Editing a nanobody against a phage associated protein

The target is a phage associated protein from Neisseriaceae: MSGLIRVYVVQSLNSGDFLCPYEGDVGFTPYLYRAGFFYNYEEAVETALEEIGQNFHVFGFWADQDKQVN

The starting nanobody, numbered sequentially along its chain, is: QVQLVESGGGLVQAGGSLRLSCTASGRTSILGPMAWFRQAPGKERDRVSAISRSGDKTWYHDSVKGRFTISRDNAKNTVYLQMNSLKPEDTAVYYCAAKLVVAPPGSDDYDYWGQGTQVTVSS

A model of the two together, with the target as the first chain:
């Protein structure tokens, strides 16, 4: 557990694509390995609602630690 | 798509106070954590303080702890840096920076930067 942080990935259930950073904005990718990380569950949900609407899923898992204040 | 504009810099005597503001405009719903950096002539740009999107987590460089306070007002899309007990060594251009709410795995980079505001502390 030391050095791990909780992260979230968002998938649109309309298209199967994942939210990711893209050219300074939030975009979509069909590839899980290119999906962006959210470091706060509520932020993931809020962004999903804005970018996708109601039909999305948020996956939580443990990843290597990033800098504080994420 | 997002612009950050700093204000509140100026000339102040040692021991004095200033309050910096950074207002975000444009597509601000995509912004996550924000930070203040500073750069003095001939020195590298250093992070001074940072704040999470919700405002519930903050970070301060050791050189400013107890003297500077970061805060944010999300209704106004504004982040503040209250600077008290200013010293000549705080003289620098202060920059506001922001990360996107979603990041590439393992990235530490700030995605948006303001143009900076000069703070000069005279002895």
């Amino acid at each position: 557990m030391s050095g791990l942080i909780r992260v979230y990935v968002v998938q649109s259930l309309n298209s199967g694509d994942f939210l990711c950073p893209y050219e300074g904005d939030v975009g979509f990718t069909p590839y899980l390995y290119r999906a962006g990380f959210f470091y706060n569950y509520e932020e993931a949900v809020e962004t999903a609602l804005e970018e996708i609407g109601q039909n999305f899923h948020v996956f939580g898992f443990w990843a290597d630690q990033d800098k504080q204040v994420n | 798509q997002v612009q950050l504009v700093e204000s509140g810099g100026g000339l102040v005597q040692a021991g004095g106070s200033l309050r910096l503001s950074c207002t975000a405009s444009g597509r601000t719903s995509i912004l996550g954590p924000m930070a203040w950096f500073r750069q003095a002539p001939g020195k590298e740009r250093d992070r001074v303080s940072a704040i999470s999107r919700s405002g519930d987590k903050t970070w301060y460089h050791d050189s400013v702890k107890g003297r500077f306070t970061i805060s944010r007002d999300n209704a106004k899309n504004t982040v503040y840096l209250q600077m008290n007990s200013l010293k000549p060594e705080d003289t620098a251009v202060y920059y506001c920076a922001a990360k996107l709410v979603v990041a590439p795995p393992g990235s530490d980079d700030y995605d948006y930067w303001g143009q900076g505001t000069q703070v000069t502390v005279s002895s």

All structures and binding outcomes here come from prediction, and none has been measured.

The first variant combines Ser54Asn in CDR2 with Val101Tyr in CDR3 and is predicted to weaken binding severely. It has no reliable bound structure. Ser54 only grazes the target's Glu43, whereas Val101 rests against both Phe38 and Glu43, where a tyrosine ring may be too bulky. Either edit could be responsible, and the starting design remains the template.

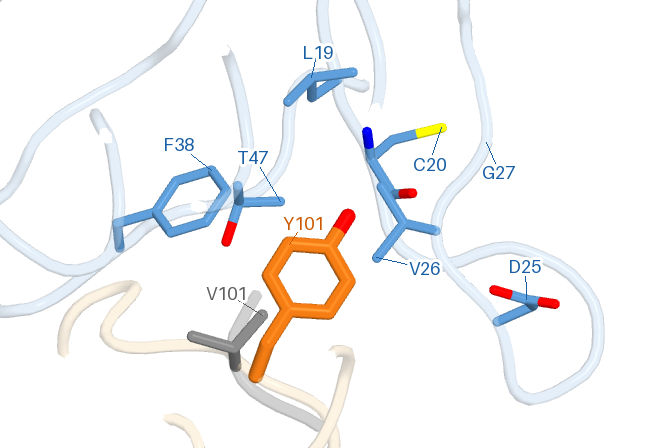
Val101Tyr laid onto the starting pose, with the old side chain gray, the new one orange and target residues, including Val26, Phe38 and Thr47, blue. Each close-up shows one of several predicted models, with close polar atoms joined by dashes; the discussion ignores those that don't recur across predictions.

Arg53Lys, in CDR2, is predicted to strengthen binding. Arginine lies against Glu43 on the target's helix and forms a salt bridge with Glu46. Lysine keeps the packing and the positive charge but gives up the bridge, so the contacts do not explain the gain. This variant becomes the template.

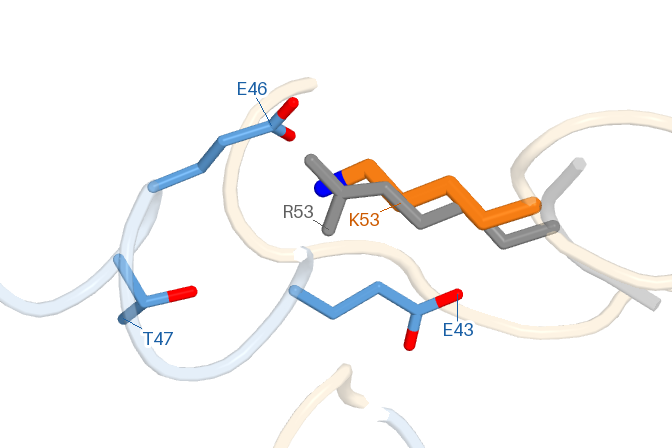
Arg53Lys with the target's Glu43, Glu46 and Thr47.

Together, Ala103Arg and Gly106Tyr in CDR3 are predicted to be harmless. Arg103 preserves the backbone-to-backbone hydrogen bond with the target's Phe37 and adds packing on Tyr39. Tyr106 reaches the target's Phe37, Ala63 and Asp64, where glycine only skims Tyr39 and Lys67. The nanobody's Val102 loses its hold on Phe37, which may offset these additions. Neither edit is kept.

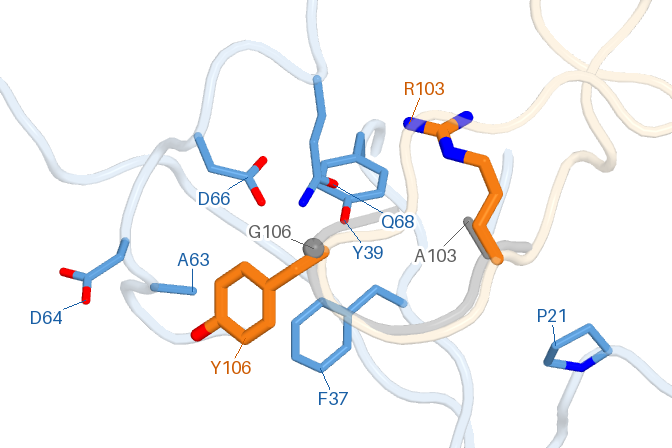
Ala103Arg and Gly106Tyr among the target's Phe37, Tyr39, Ala63 and Asp64.

Pairing Val101Trp with Tyr112Phe in CDR3 is predicted to be very harmful, and no dependable complex emerges. Phenylalanine lacks the hydroxyl with which Tyr112 can bond to the backbone of the target's Gly24. Tryptophan must fit where valine meets the target's Phe38, Glu43 and Thr47. A second failure with an aromatic at 101 suggests crowding, though neither variant isolates it. The template stands.

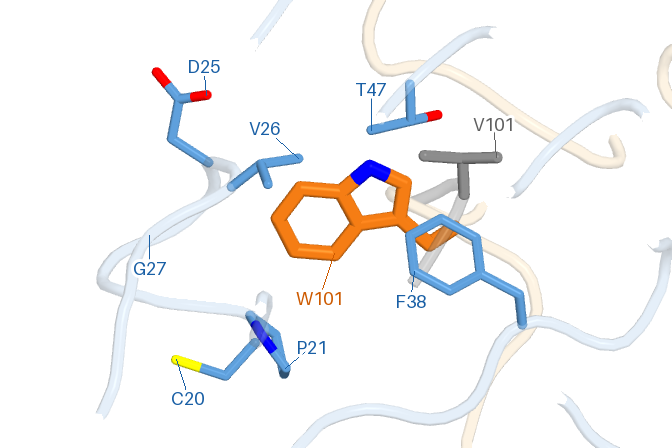
Val101Trp laid onto the template's pose near the target's Val26, Phe38 and Thr47.

Ala103Gly is predicted to weaken binding and is dropped. The backbone hydrogen bond to the target's Phe37 survives, so no lost contact accounts for this. Glycine may loosen a stretch of CDR3 that alanine or arginine holds in shape.

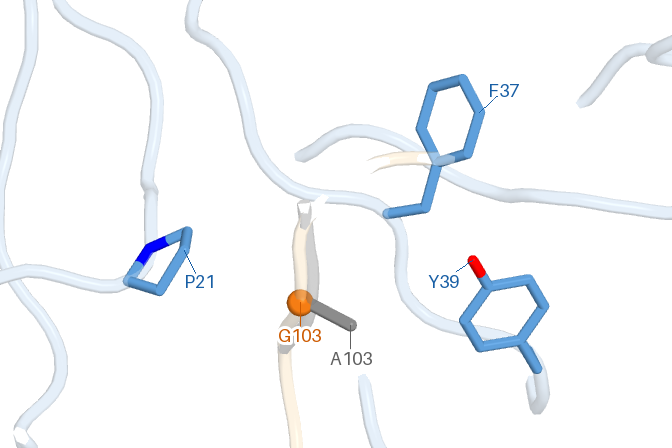
Ala103Gly beside the target's Pro21, Phe37 and Tyr39.

With Pro105Leu, in CDR3, predicted binding is essentially unchanged. Proline contacts the target's Phe37, while the longer leucine also reaches Tyr39 and Ala63, and the backbone of the nanobody's Gly106 gains a hydrogen bond to Tyr39. The extra contact brings no clear benefit, and the template keeps proline.

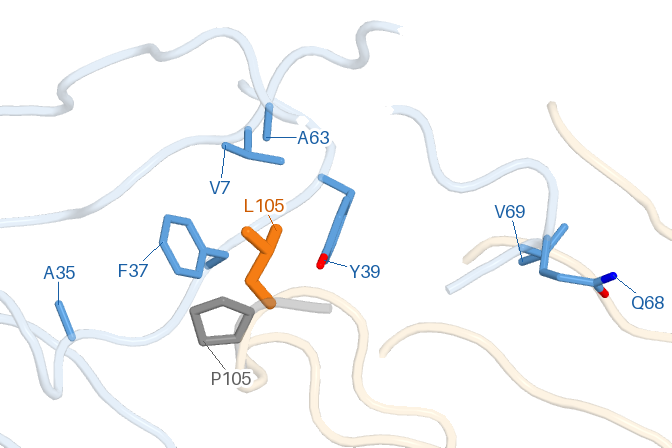
Pro105Leu near the target's Phe37, Tyr39 and Ala63.

Val101Ile is predicted to be harmless. Isoleucine, branched like valine but a carbon larger, stays on the target's Phe38 and Glu43 while losing Thr47. The site appears to accept a modest increase in size, but the edit is not adopted.

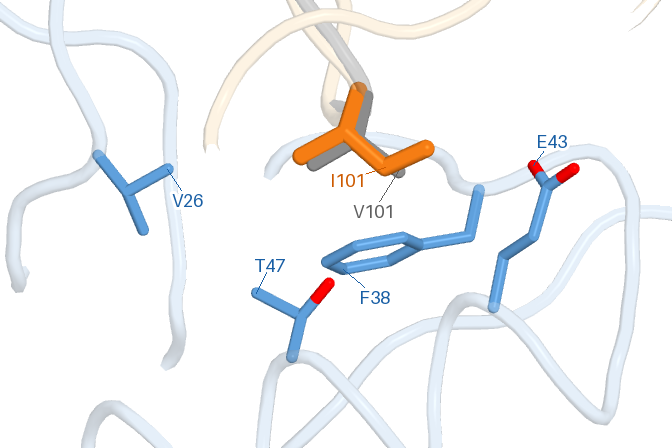
Val101Ile with the target's Val26, Phe38, Glu43 and Thr47.

Leu100Trp, in CDR3, is predicted to weaken binding drastically, leaving no credible bound arrangement. Leucine fits against the target's Pro21, Gly24 and Asp25, and a broad, rigid indole probably cannot follow that turn of the chain. Leu100 stays.

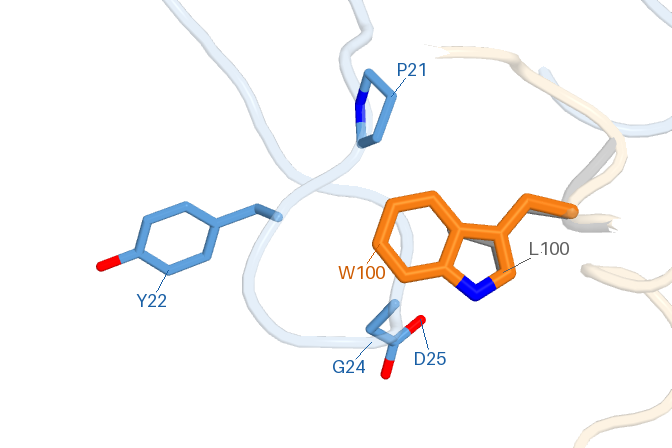
Leu100Trp by the target's Pro21, Tyr22, Gly24 and Asp25.

Gly106Ala is predicted to be harmful and is set aside. Glycine's faint contact with the target's Tyr39 and Lys67 gives way to no lasting contact at all. That seems too little to explain the loss, and simple crowding fits poorly, since tyrosine is tolerated here alongside Arg103.

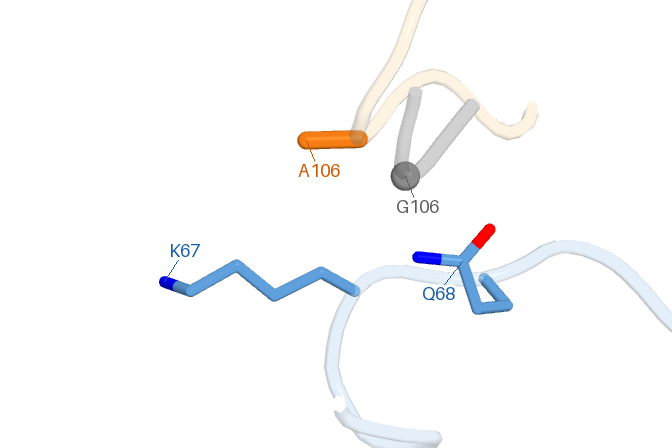
Gly106Ala near the target's Lys67 and Gln68.

Combining Pro33Ala in CDR1 with Pro105Leu is predicted to be helpful. Pro33 has no persistent target contact in the template, but alanine settles on Val69 and Asn70 at the target's C-terminus. Leu105 covers the target's Phe37 and Ala63. In the nanobody, Lys99 gains hydrogen bonds to the target's Gln68 and Asn70 and Gly106 gains one to Tyr39, while Val101 leaves Thr47. Since Pro105Leu alone is neutral, the gain probably comes from Ala33 or from the pairing. Both edits enter the template.

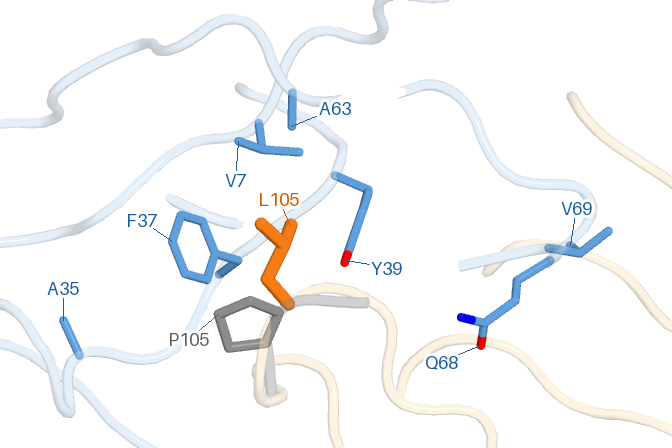
Pro105Leu with the target's Val7, Phe37, Tyr39 and Ala63.

Leu100Phe with Asp108His, both in CDR3, is predicted to be very harmful, and the variant cannot be placed on the target with confidence. In the template, Leu100 lies on the target's Pro21, Gly24 and Asp25, and Asp108 on Gln68. The tryptophan result makes a ring at 100 suspect, although histidine may contribute. Both are discarded.

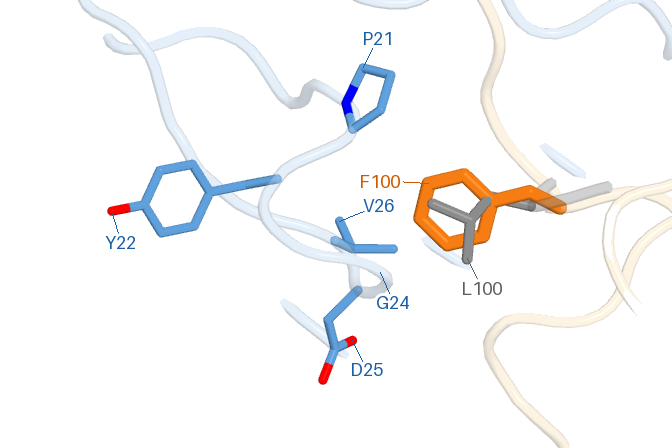
Leu100Phe near the target's Pro21, Gly24, Asp25 and Val26.

Ser54Asp makes little difference to predicted binding. It replaces a glancing contact with a negative charge close to the target's Glu43. Any repulsion appears mild, perhaps because this edge of the interface is open to water. The template keeps serine.

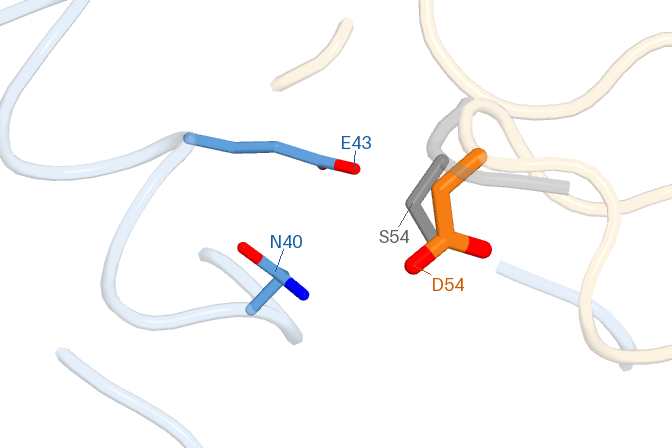
Ser54Asp beside the target's Asn40 and Glu43.

Ala33Arg is predicted to weaken binding. Arginine still touches the target's Asn70 but loses Val69. The nanobody's Ala50 also loses Val69, and Lys99 its hydrogen bonds to Gln68 and Asn70, although Val101 regains the target's Thr47. The long, charged side chain seems to displace the target's tail, so alanine is retained.

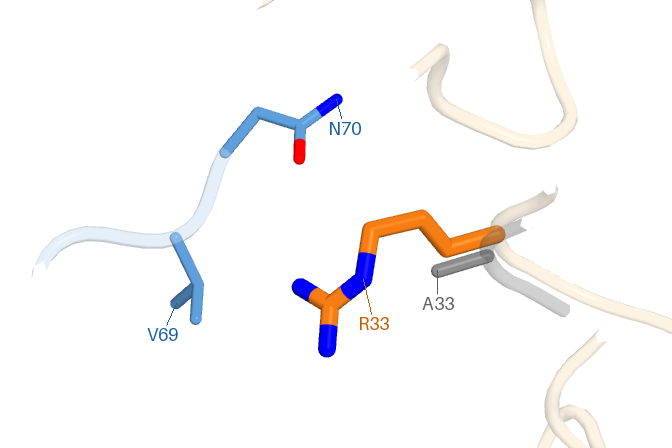
Ala33Arg with the target's Val69 and Asn70.

Val101Ile, now on the template carrying Ala33 and Leu105, is predicted to strengthen binding. Isoleucine touches the same target residues as valine, Phe38 and Glu43. The nanobody's Lys99 gains a hydrogen bond to the backbone of the target's Val69, while Lys99, Gly106 and Ser107 lose theirs to Gln68. These shifts do not clearly explain the gain, but the earlier neutral result suggests that the edit depends on its surroundings. Ile101 joins the template.

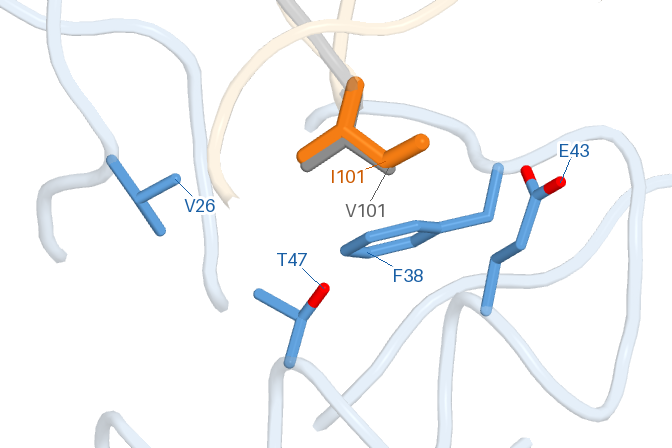
Val101Ile among the target's Val26, Phe38, Glu43 and Thr47.

Ile101Gly is predicted to weaken binding sharply and is rejected. Packing on the target's Phe38 and Glu43 dwindles to a brush with Phe37 and Phe38. The nanobody's Ala33 and Lys99 let go of the target's Val69, and Val102 of Val26, while a salt bridge from Lys53 to the target's Glu46 fails to compensate. A branched side chain at 101 probably both fills the site and steadies the loop.

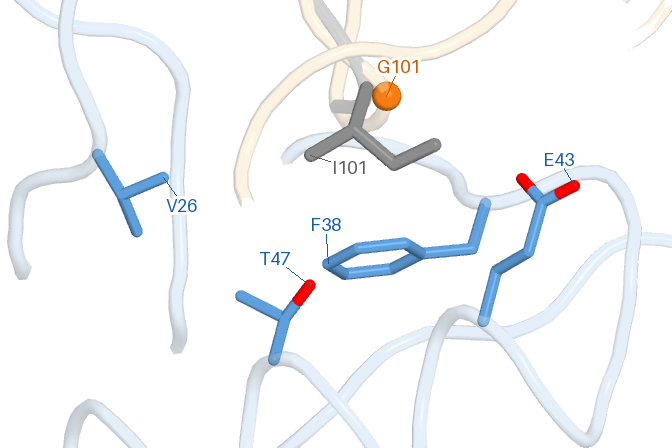
Ile101Gly with the target's Val26, Phe38, Glu43 and Thr47.

Gly106Ser with Tyr112Trp is predicted to be harmful. Ser106 keeps the backbone hydrogen bond to the target's Tyr39 and adds a bond to Asp66, and the backbone of the nanobody's Ser54 gains one to Glu43. Trp112, however, loses tyrosine's hydrogen bond to the target's Gly24 and scarcely reaches that residue. The nanobody's Leu100 also leaves Gly24, Leu105 leaves the target's Val7, and Arg27 loses its salt bridge to the target's Glu50. The blame cannot be divided between the edits, and neither is kept.

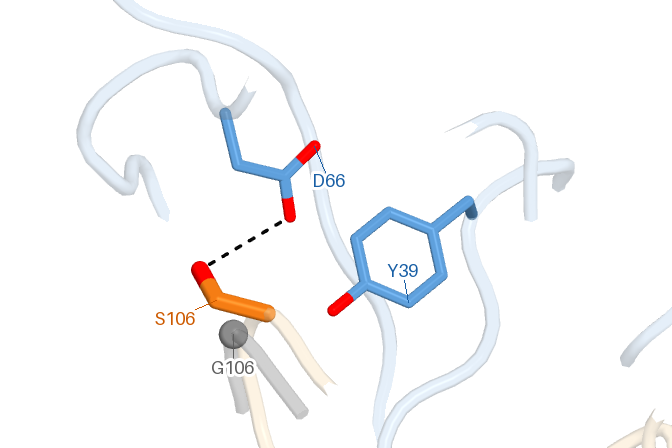
Gly106Ser near the target's Tyr39 and Asp66.

Val102Arg, in CDR3, is predicted to be severely harmful, yielding no trustworthy complex. Valine nestles among the target's Cys20, Pro21, Val26, Gly36, Phe37 and Phe38. This largely nonpolar pocket probably has neither room for arginine nor a partner for its charge. Val102 stays.

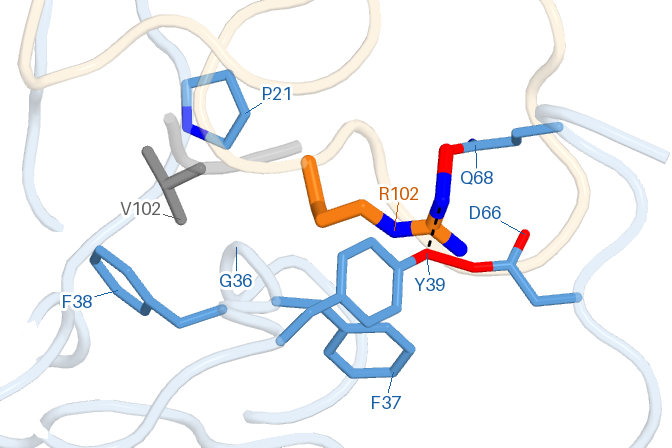
Val102Arg by the target's Pro21, Gly36, Phe37 and Phe38.

The best design carries Pro33Ala, Arg53Lys, Val101Ile and Pro105Leu, and is predicted to bind far more strongly than the starting nanobody, with a confidently modelled interface. Its sequence is: QVQLVESGGGLVQAGGSLRLSCTASGRTSILGAMAWFRQAPGKERDRVSAISKSGDKTWYHDSVKGRFTISRDNAKNTVYLQMNSLKPEDTAVYYCAAKLIVAPLGSDDYDYWGQGTQVTVSS

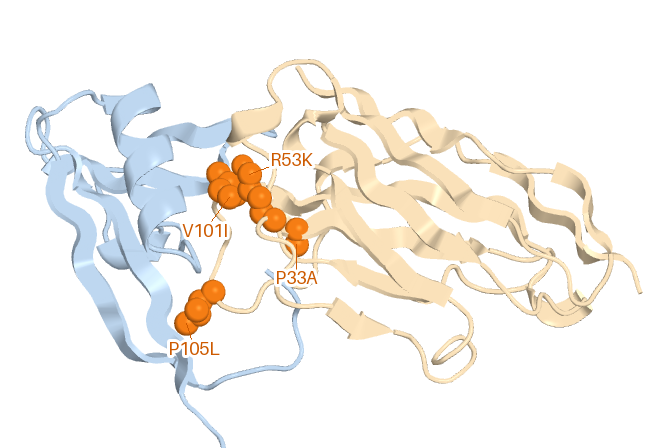
The whole final complex, with the target pale blue, the nanobody pale orange and the side chains that differ from the start as orange spheres.

The predictions favor an aliphatic core in CDR3: Leu100 on the target's Pro21, Gly24 and Asp25, Ile101 on Phe38 and Glu43, and Val102 in the pocket between Cys20, Val26 and Phe38. Ala103 pairs its backbone with the target's Phe37, Pro104 rests on Pro21, and Leu105, favored in combination with Ala33, covers Val7, Phe37 and Ala63.

Around that core, the predictions favor a small residue at 33, where the target's Val69 and Asn70 also meet Lys99, and lysine over arginine at 53, against the target's Glu43. Gly106 and Tyr112 are best retained, with their hydrogen bonds to the target's Tyr39 and Gly24. Arg27 faces the target's acidic Asp25, Glu50 and Glu51, which suit a positive charge, although that position is untested.

The predictions argue against aromatic rings at 100 and, less certainly, at 101, against arginine at 33 or 102, glycine at 101 or 103, and alanine at 106. They favor side chains of fitting size and shape over those that merely add contacts.